The starting design was an antibody Fv modelled against a largely helical face of a bacterial lysozyme.

Target: MDYQPQYLVAEKLLRDHEGEVKNARGRHIAYKCPAGKITVGVGRNLEDLGLSDDEVSYLLKNDIKRVEQELKSNFSFYDRLNASRKAVLIDMCFNIGLPKILLFENMIQALEGGDFDRAADEMLDSRWAKQVGRRADRLSAIMRSES

Starting design: VH: DVQLQESGPSLVKPSQTLSLTCSVTGDSRRNGRVSWIRKFPGNRLEYMGYVTKNDETYYNPSLKSRISITRDTSKNQYYLDLNSVTTEDTATYYCANSGGEYWGQGTLVTVSA VL: DIVLTQSPATLSVTPGNSVSLSCRASQSVGLSLHWYQQKSHESPRLLIKYASILSSGIPSRFSGSGSGTDFTLSINSVETEDFGMYFCQQRASDPHTFGGGTKLEIK

Antibody residues carry the prefix HC (heavy chain) or LC (light chain), and unprefixed residues belong to the target. Numbering runs sequentially along each chain. All structures, and all effects on binding, were computed rather than measured.

The light chain lay against N74, F75 and L102, with salt bridges from LC K49 to E105 and from LC D94 to R80. The heavy chain followed the stretch from N106 to R118, where HC N97 and HC E101 hydrogen-bonded to Q109. This design was the first lead, and each trial modified the current lead.

The first trial combined HC R33F with LC A92Y and gave a predicted loss of binding. The phenylalanine still rested on E112 and removed a positive charge near R80, while the tyrosine reached S73. However, the hydrogen bonds from LC S32 to N74 and from HC N97 to Q109 disappeared. These losses may have outweighed the new packing, though neither substitution could be blamed alone.

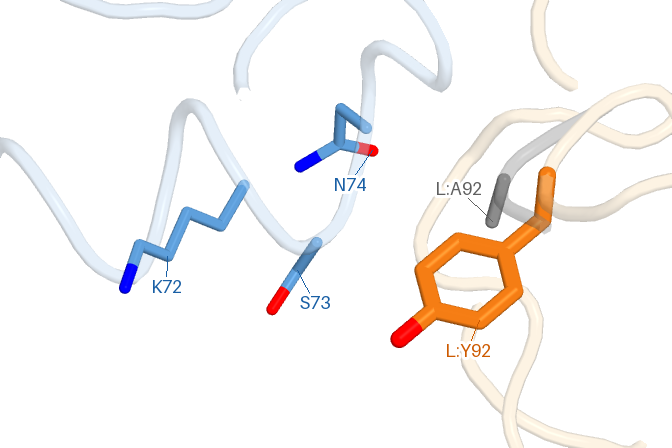
LC A92Y beside K72, S73 and N74, with the old side chain gray, the new one orange and target residues blue. Dashes in these pictures mark polar contacts in a single prediction; the discussion ignores those that don't recur across predictions.

HC T52D, in the second trial, left computed binding about the same. Aspartate lay against G113 as threonine had, suggesting that either small side chain could fit there. A backbone hydrogen bond formed between HC K53 and G113 as HC N97 lost its bond to Q109. The substitution was not kept.

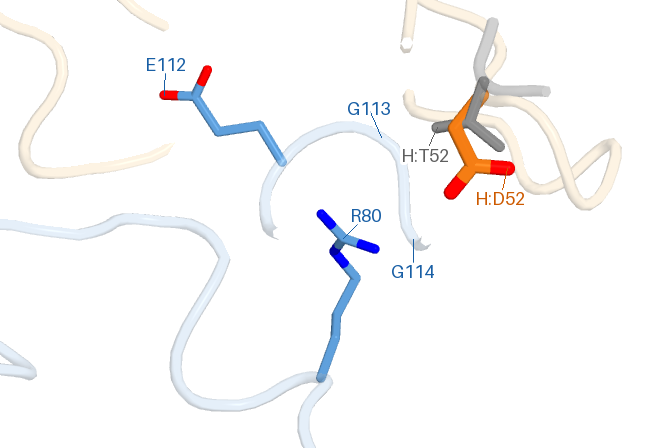
HC T52D with R80, E112, G113 and G114.

The third trial, LC A92D, was predicted to diminish binding greatly. The alanine had only grazed the stretch from K72 to S76, and the variant could not be placed reliably on the target. A carboxylate may be costly to strip of water there, but no dependable contacts were available to explain the result.

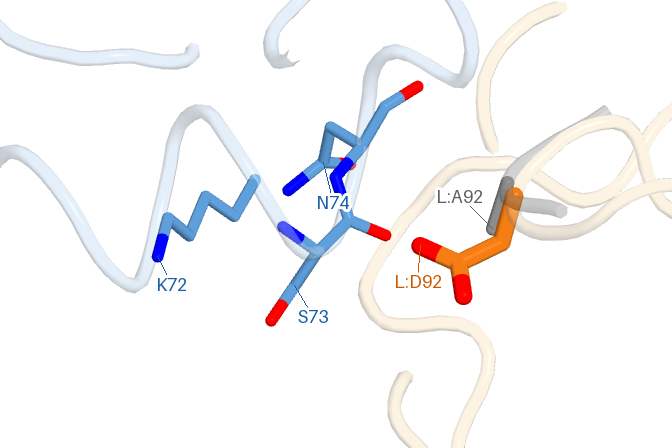
LC A92D near K72, S73 and N74, with the variant superimposed on the earlier design's pose.

With HC R30N, HC N97D, LC L31V and LC D94T in the fourth trial, computed binding went down sharply. The heavy-chain replacements gave up hydrogen bonds to N106 and Q109. Valine preserved the backbone bond to N74 but fell short of L98 and L102, and threonine could not replace the salt bridge to R80. The damage probably reflected several patches loosening at once.

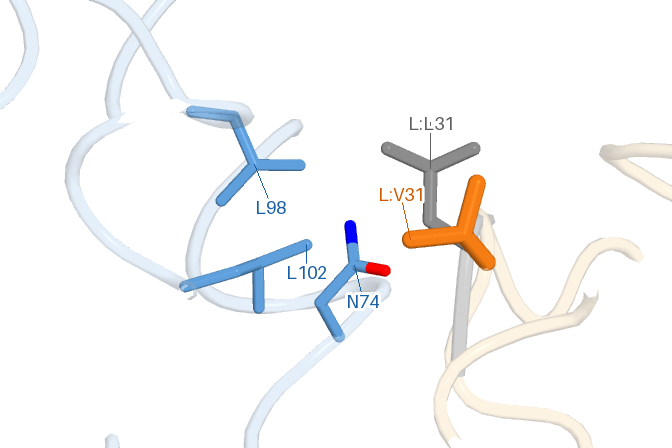
LC L31V with N74, L98 and L102.

The fifth trial introduced HC E101K, with no appreciable change in predicted binding. Reversing the charge removed a likely repulsion from E105, but lysine found no stable partner, and Q109 lost its bonds to both HC E101 and HC N97. A new backbone bond between LC A92 and S76 may have helped balance the exchange. The current lead stood.

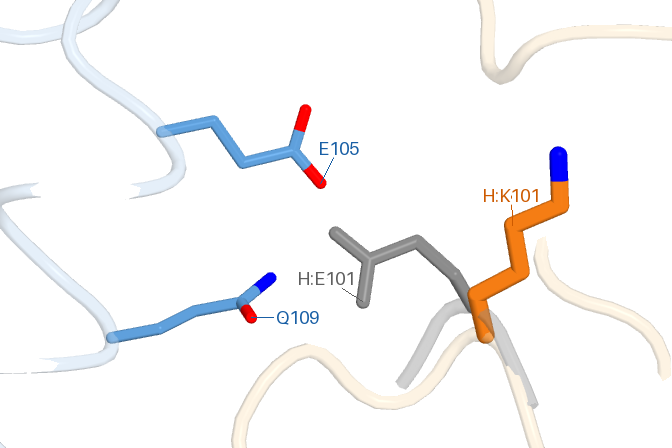
HC E101K beside E105 and Q109.

LC R91S, the sixth trial, was predicted to be roughly neutral and was not adopted. Arginine and serine both merely brushed N74 and S76, so little direct contact was at stake. Elsewhere, LC S32 added a hydrogen bond to N74 while HC N97 released Q109.

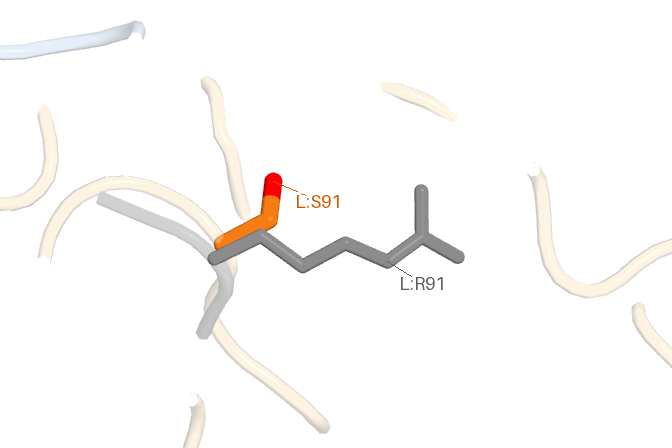
LC R91S, with no target residue near enough to be drawn.

In the seventh trial, HC R29I was expected to hurt binding. The arginine had lain along R118 and hydrogen-bonded to it through the backbone, whereas isoleucine made no lasting contact. The bond from HC N97 to Q109 also lapsed. A long, flexible side chain apparently suited this spot, despite the neighbouring positive charge.

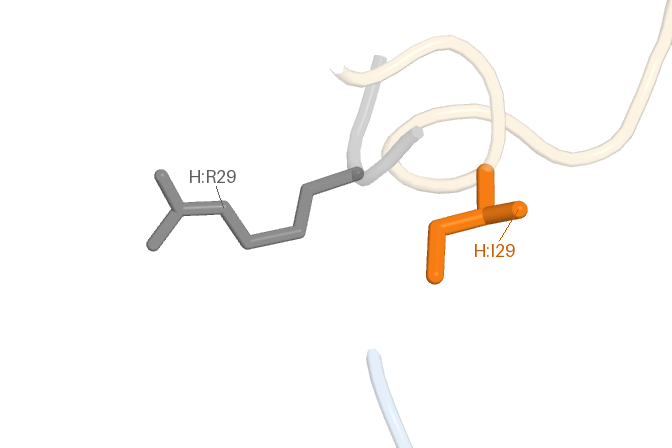
HC R29I, with the earlier binder superimposed on the new pose and no target residue within drawing range.

The eighth trial, HC N54K, produced a predicted gain. Asparagine's hydrogen bond to the G114 backbone gave way to packing against that glycine. Lysine's methylene groups can cover exposed backbone, and its charge may have complemented nearby D115, although it formed no salt bridge. This variant became the current lead.

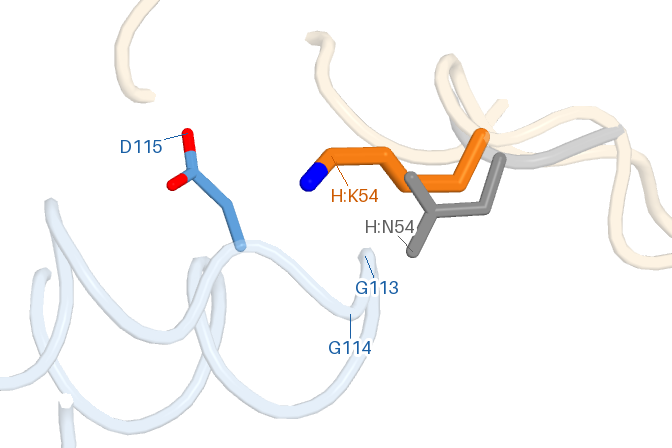
HC N54K beside G113, G114 and D115.

Pairing HC R30Y with HC E101L in the ninth trial brought a large predicted loss. In the current lead, HC R30 formed a salt bridge with E105 and a hydrogen bond to N106; tyrosine only skimmed Q109 and R118. Leucine could not reproduce glutamate's bond to Q109, and HC N97 lost its own. A new salt bridge from HC K53 to D115 evidently did not compensate.

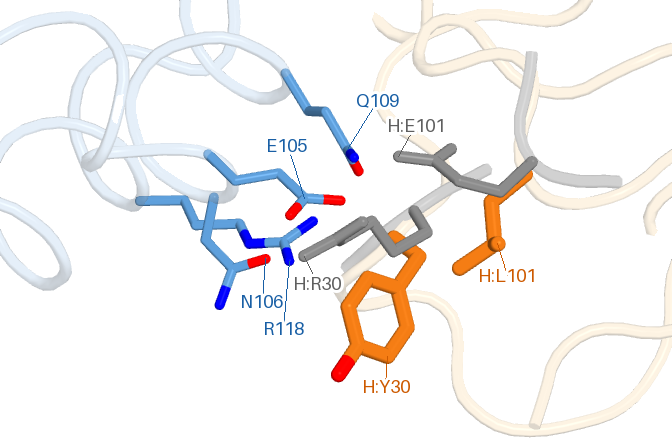
HC R30Y and HC E101L with E105, N106, Q109 and R118.

The tenth trial repeated HC E101K, now alongside HC K54, and computed binding went down. Q109 lost the same partners as before, but HC R30 also let go of N106 and HC S98 no longer packed against E112. These further losses may explain why a substitution tolerated in one background was costly in another.

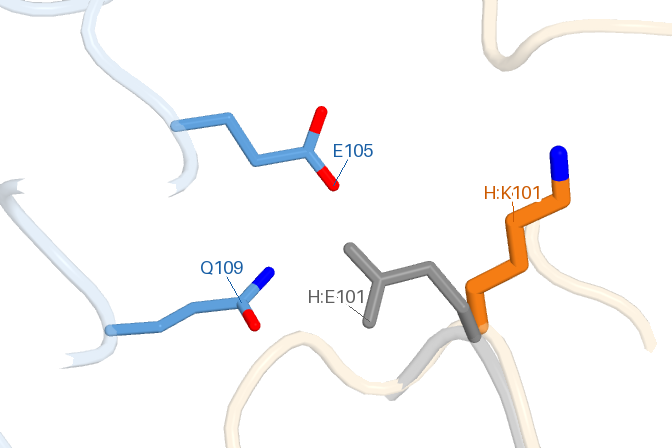
HC E101K with target residues E105 and Q109.

HC N97Q, HC S98H, LC Y50F and LC R91K made up the eleventh trial and were predicted to impair binding severely. Phenylalanine retained F75 and L102 and added I108, and the lysine's backbone bonded to that of S76. In the heavy chain, however, glutamine lost Q109, histidine traded bonding to E112 for packing against Q109, and polar links to E105, N106 and R118 vanished. The larger heavy-chain residues may have unsettled their neighbours.

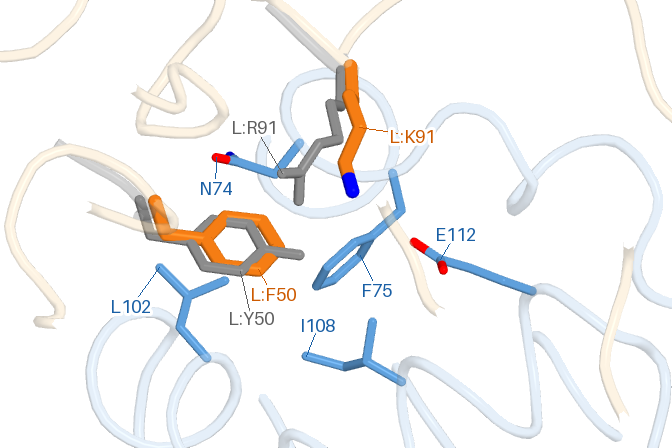
LC Y50F and LC R91K with N74, F75, L102, I108 and E112.

The twelfth trial combined HC R30K, HC Y50D, HC T52Y and LC L31Q, for a steep predicted loss. Aspartate turned a hydrogen bond with R80 into a salt bridge, tyrosine reached G114 and F116, and glutamine preserved leucine's contacts. Against this, lysine held neither E105 nor N106, and HC N97 and HC S98 lost their bonds to Q109 and E112. The new contacts seemingly could not repay the disruption along the helix.

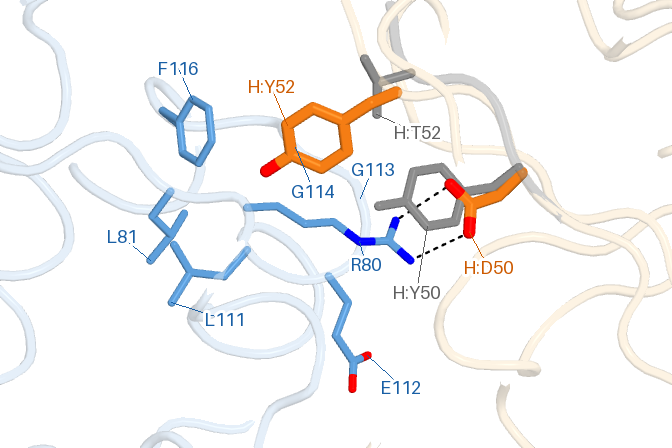
HC T52Y and HC Y50D near R80, E112, G114 and F116, with the earlier binder superimposed on the new pose.

In the thirteenth trial, HC R30K, HC R33Y, HC T52D and HC S98I were predicted to boost binding. Tyrosine replaced an arginine that had sat close to the like-charged R80, spreading across Q109, A110, G113 and D115 and hydrogen-bonding to D115. Isoleucine exchanged serine's bond to E112 for packing against both Q109 and E112. Aspartate stayed on G113, while lysine made only glancing contacts.

Elsewhere, HC R29 gained a salt bridge to D125 and HC Y50 engaged E112. Broader coverage of the helix and adjoining loop was a plausible cause of the gain, though no single substitution could be credited. All four passed into the current lead.

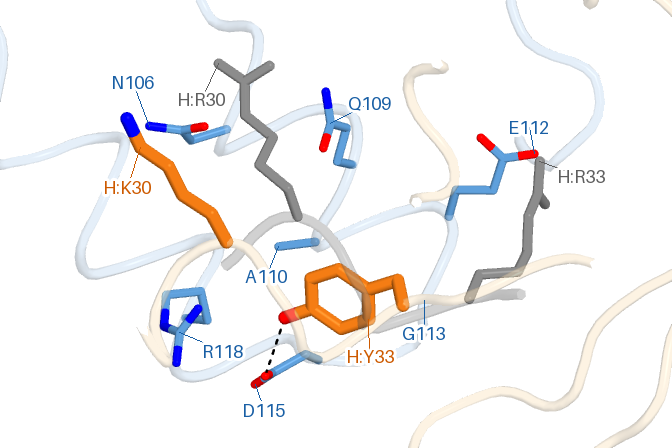
HC R33Y and HC R30K with N106, Q109, A110, G113, D115 and R118.

HC R29V, HC Y33N, HC Y50W and HC G99T, the fourteenth trial, were expected to hurt binding badly. Valine lost R118 and D125, and asparagine left the tyrosine's patch almost bare. Tryptophan covered E112 and G113 but lacked the earlier hydrogen bonds to R80 and the E112 backbone. Threonine pressed against Q109, which lost its bonds to HC N97 and HC E101. The added packing appeared a poor exchange for these interactions.

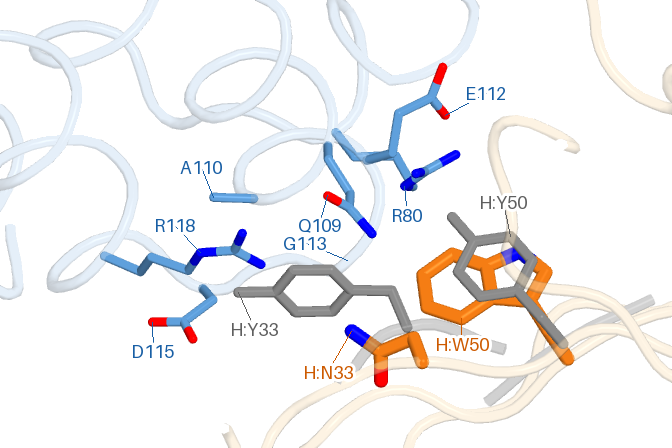
HC Y33N and HC Y50W with R80, Q109, E112, G113 and D115.

The fifteenth trial paired HC R29Y with HC Y33R, and computed binding fell far below that of the current lead. No reliable bound arrangement emerged, so contacts could not settle the cause. Plausibly, removing the charge that paired with D125 compounded the loss of the ring lying over A110 and G113.

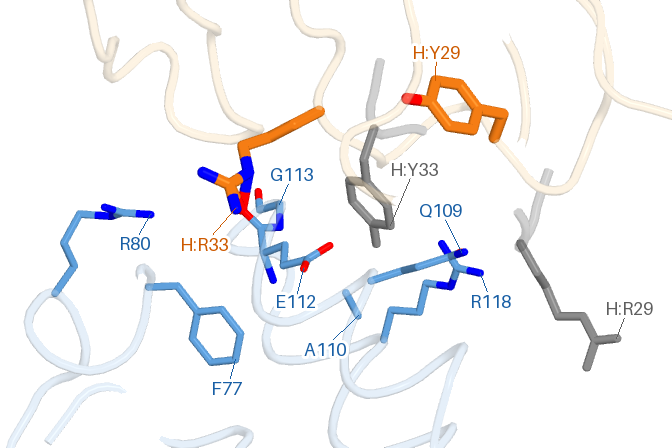
HC Y33R and HC R29Y with R80, Q109, A110, E112, G113 and R118.

LC G30A and LC H96K, in the sixteenth trial, were predicted to improve binding. Alanine's methyl group met S73, which glycine had scarcely reached. Lysine replaced histidine's hydrogen bonds to S76 and E112 with a salt bridge to E112, and LC R91 joined it there. Better charge pairing and the added packing probably outweighed the lost backbone bonds from HC R29 to R118 and from LC A92 to S76. Both substitutions were kept.

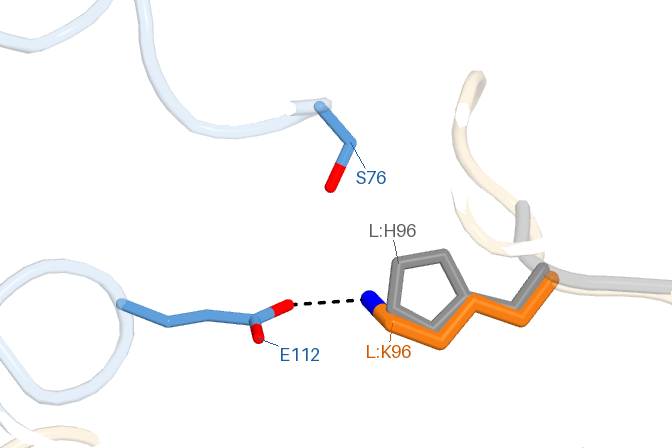
LC H96K beside S76 and E112.

This variant was the best overall, with a large predicted gain over the start and a confidently modelled interface. It carried HC R30K, HC R33Y, HC T52D, HC N54K, HC S98I, LC G30A and LC H96K.

Final design: VH: DVQLQESGPSLVKPSQTLSLTCSVTGDSRKNGYVSWIRKFPGNRLEYMGYVDKKDETYYNPSLKSRISITRDTSKNQYYLDLNSVTTEDTATYYCANIGGEYWGQGTLVTVSA VL: DIVLTQSPATLSVTPGNSVSLSCRASQSVALSLHWYQQKSHESPRLLIKYASILSSGIPSRFSGSGSGTDFTLSINSVETEDFGMYFCQQRASDPKTFGGGTKLEIK

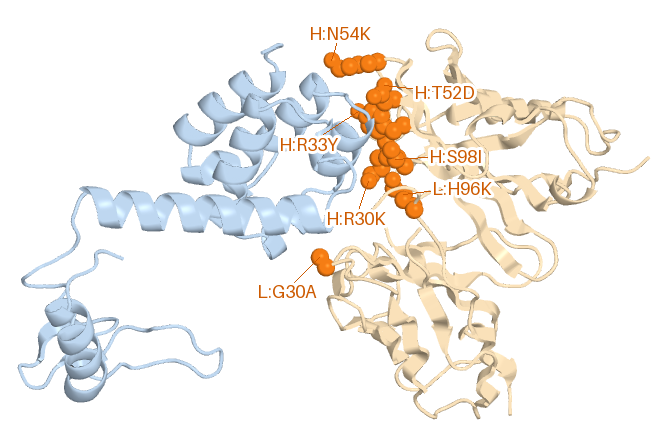
The whole final complex, with the target pale blue, the binder pale orange and side chains that differ from the start as orange spheres.

The predictions favored a binder that covered the stretch from Q109 to D115 while keeping its polar groups paired. That meant a hydrogen-bonding aromatic ring at HC Y33, a branched hydrophobic residue at HC I98, and partners for Q109 at HC N97 and HC E101. The target's acidic residues suited long, positive side chains: LC R91 and LC K96 for E112, LC K49 for E105, HC K53 for D115, and HC R29 for E122 and D125. Basic R80 was met by LC D94 and the hydroxyls of HC Y50 and HC Y58. Around F75 and L102, the models favored nonpolar bulk from LC L31, LC Y50 and LC I53, with LC S32 bonding to N74.

Only HC N54K gave a predicted gain in isolation, so the other preferences rested largely on combinations and modelled contacts. The predictions argued against aspartate in place of LC A92, against uncharged replacements for HC R29, and against combinations that removed HC Y33 or stripped hydrogen bonds from both N106 and Q109.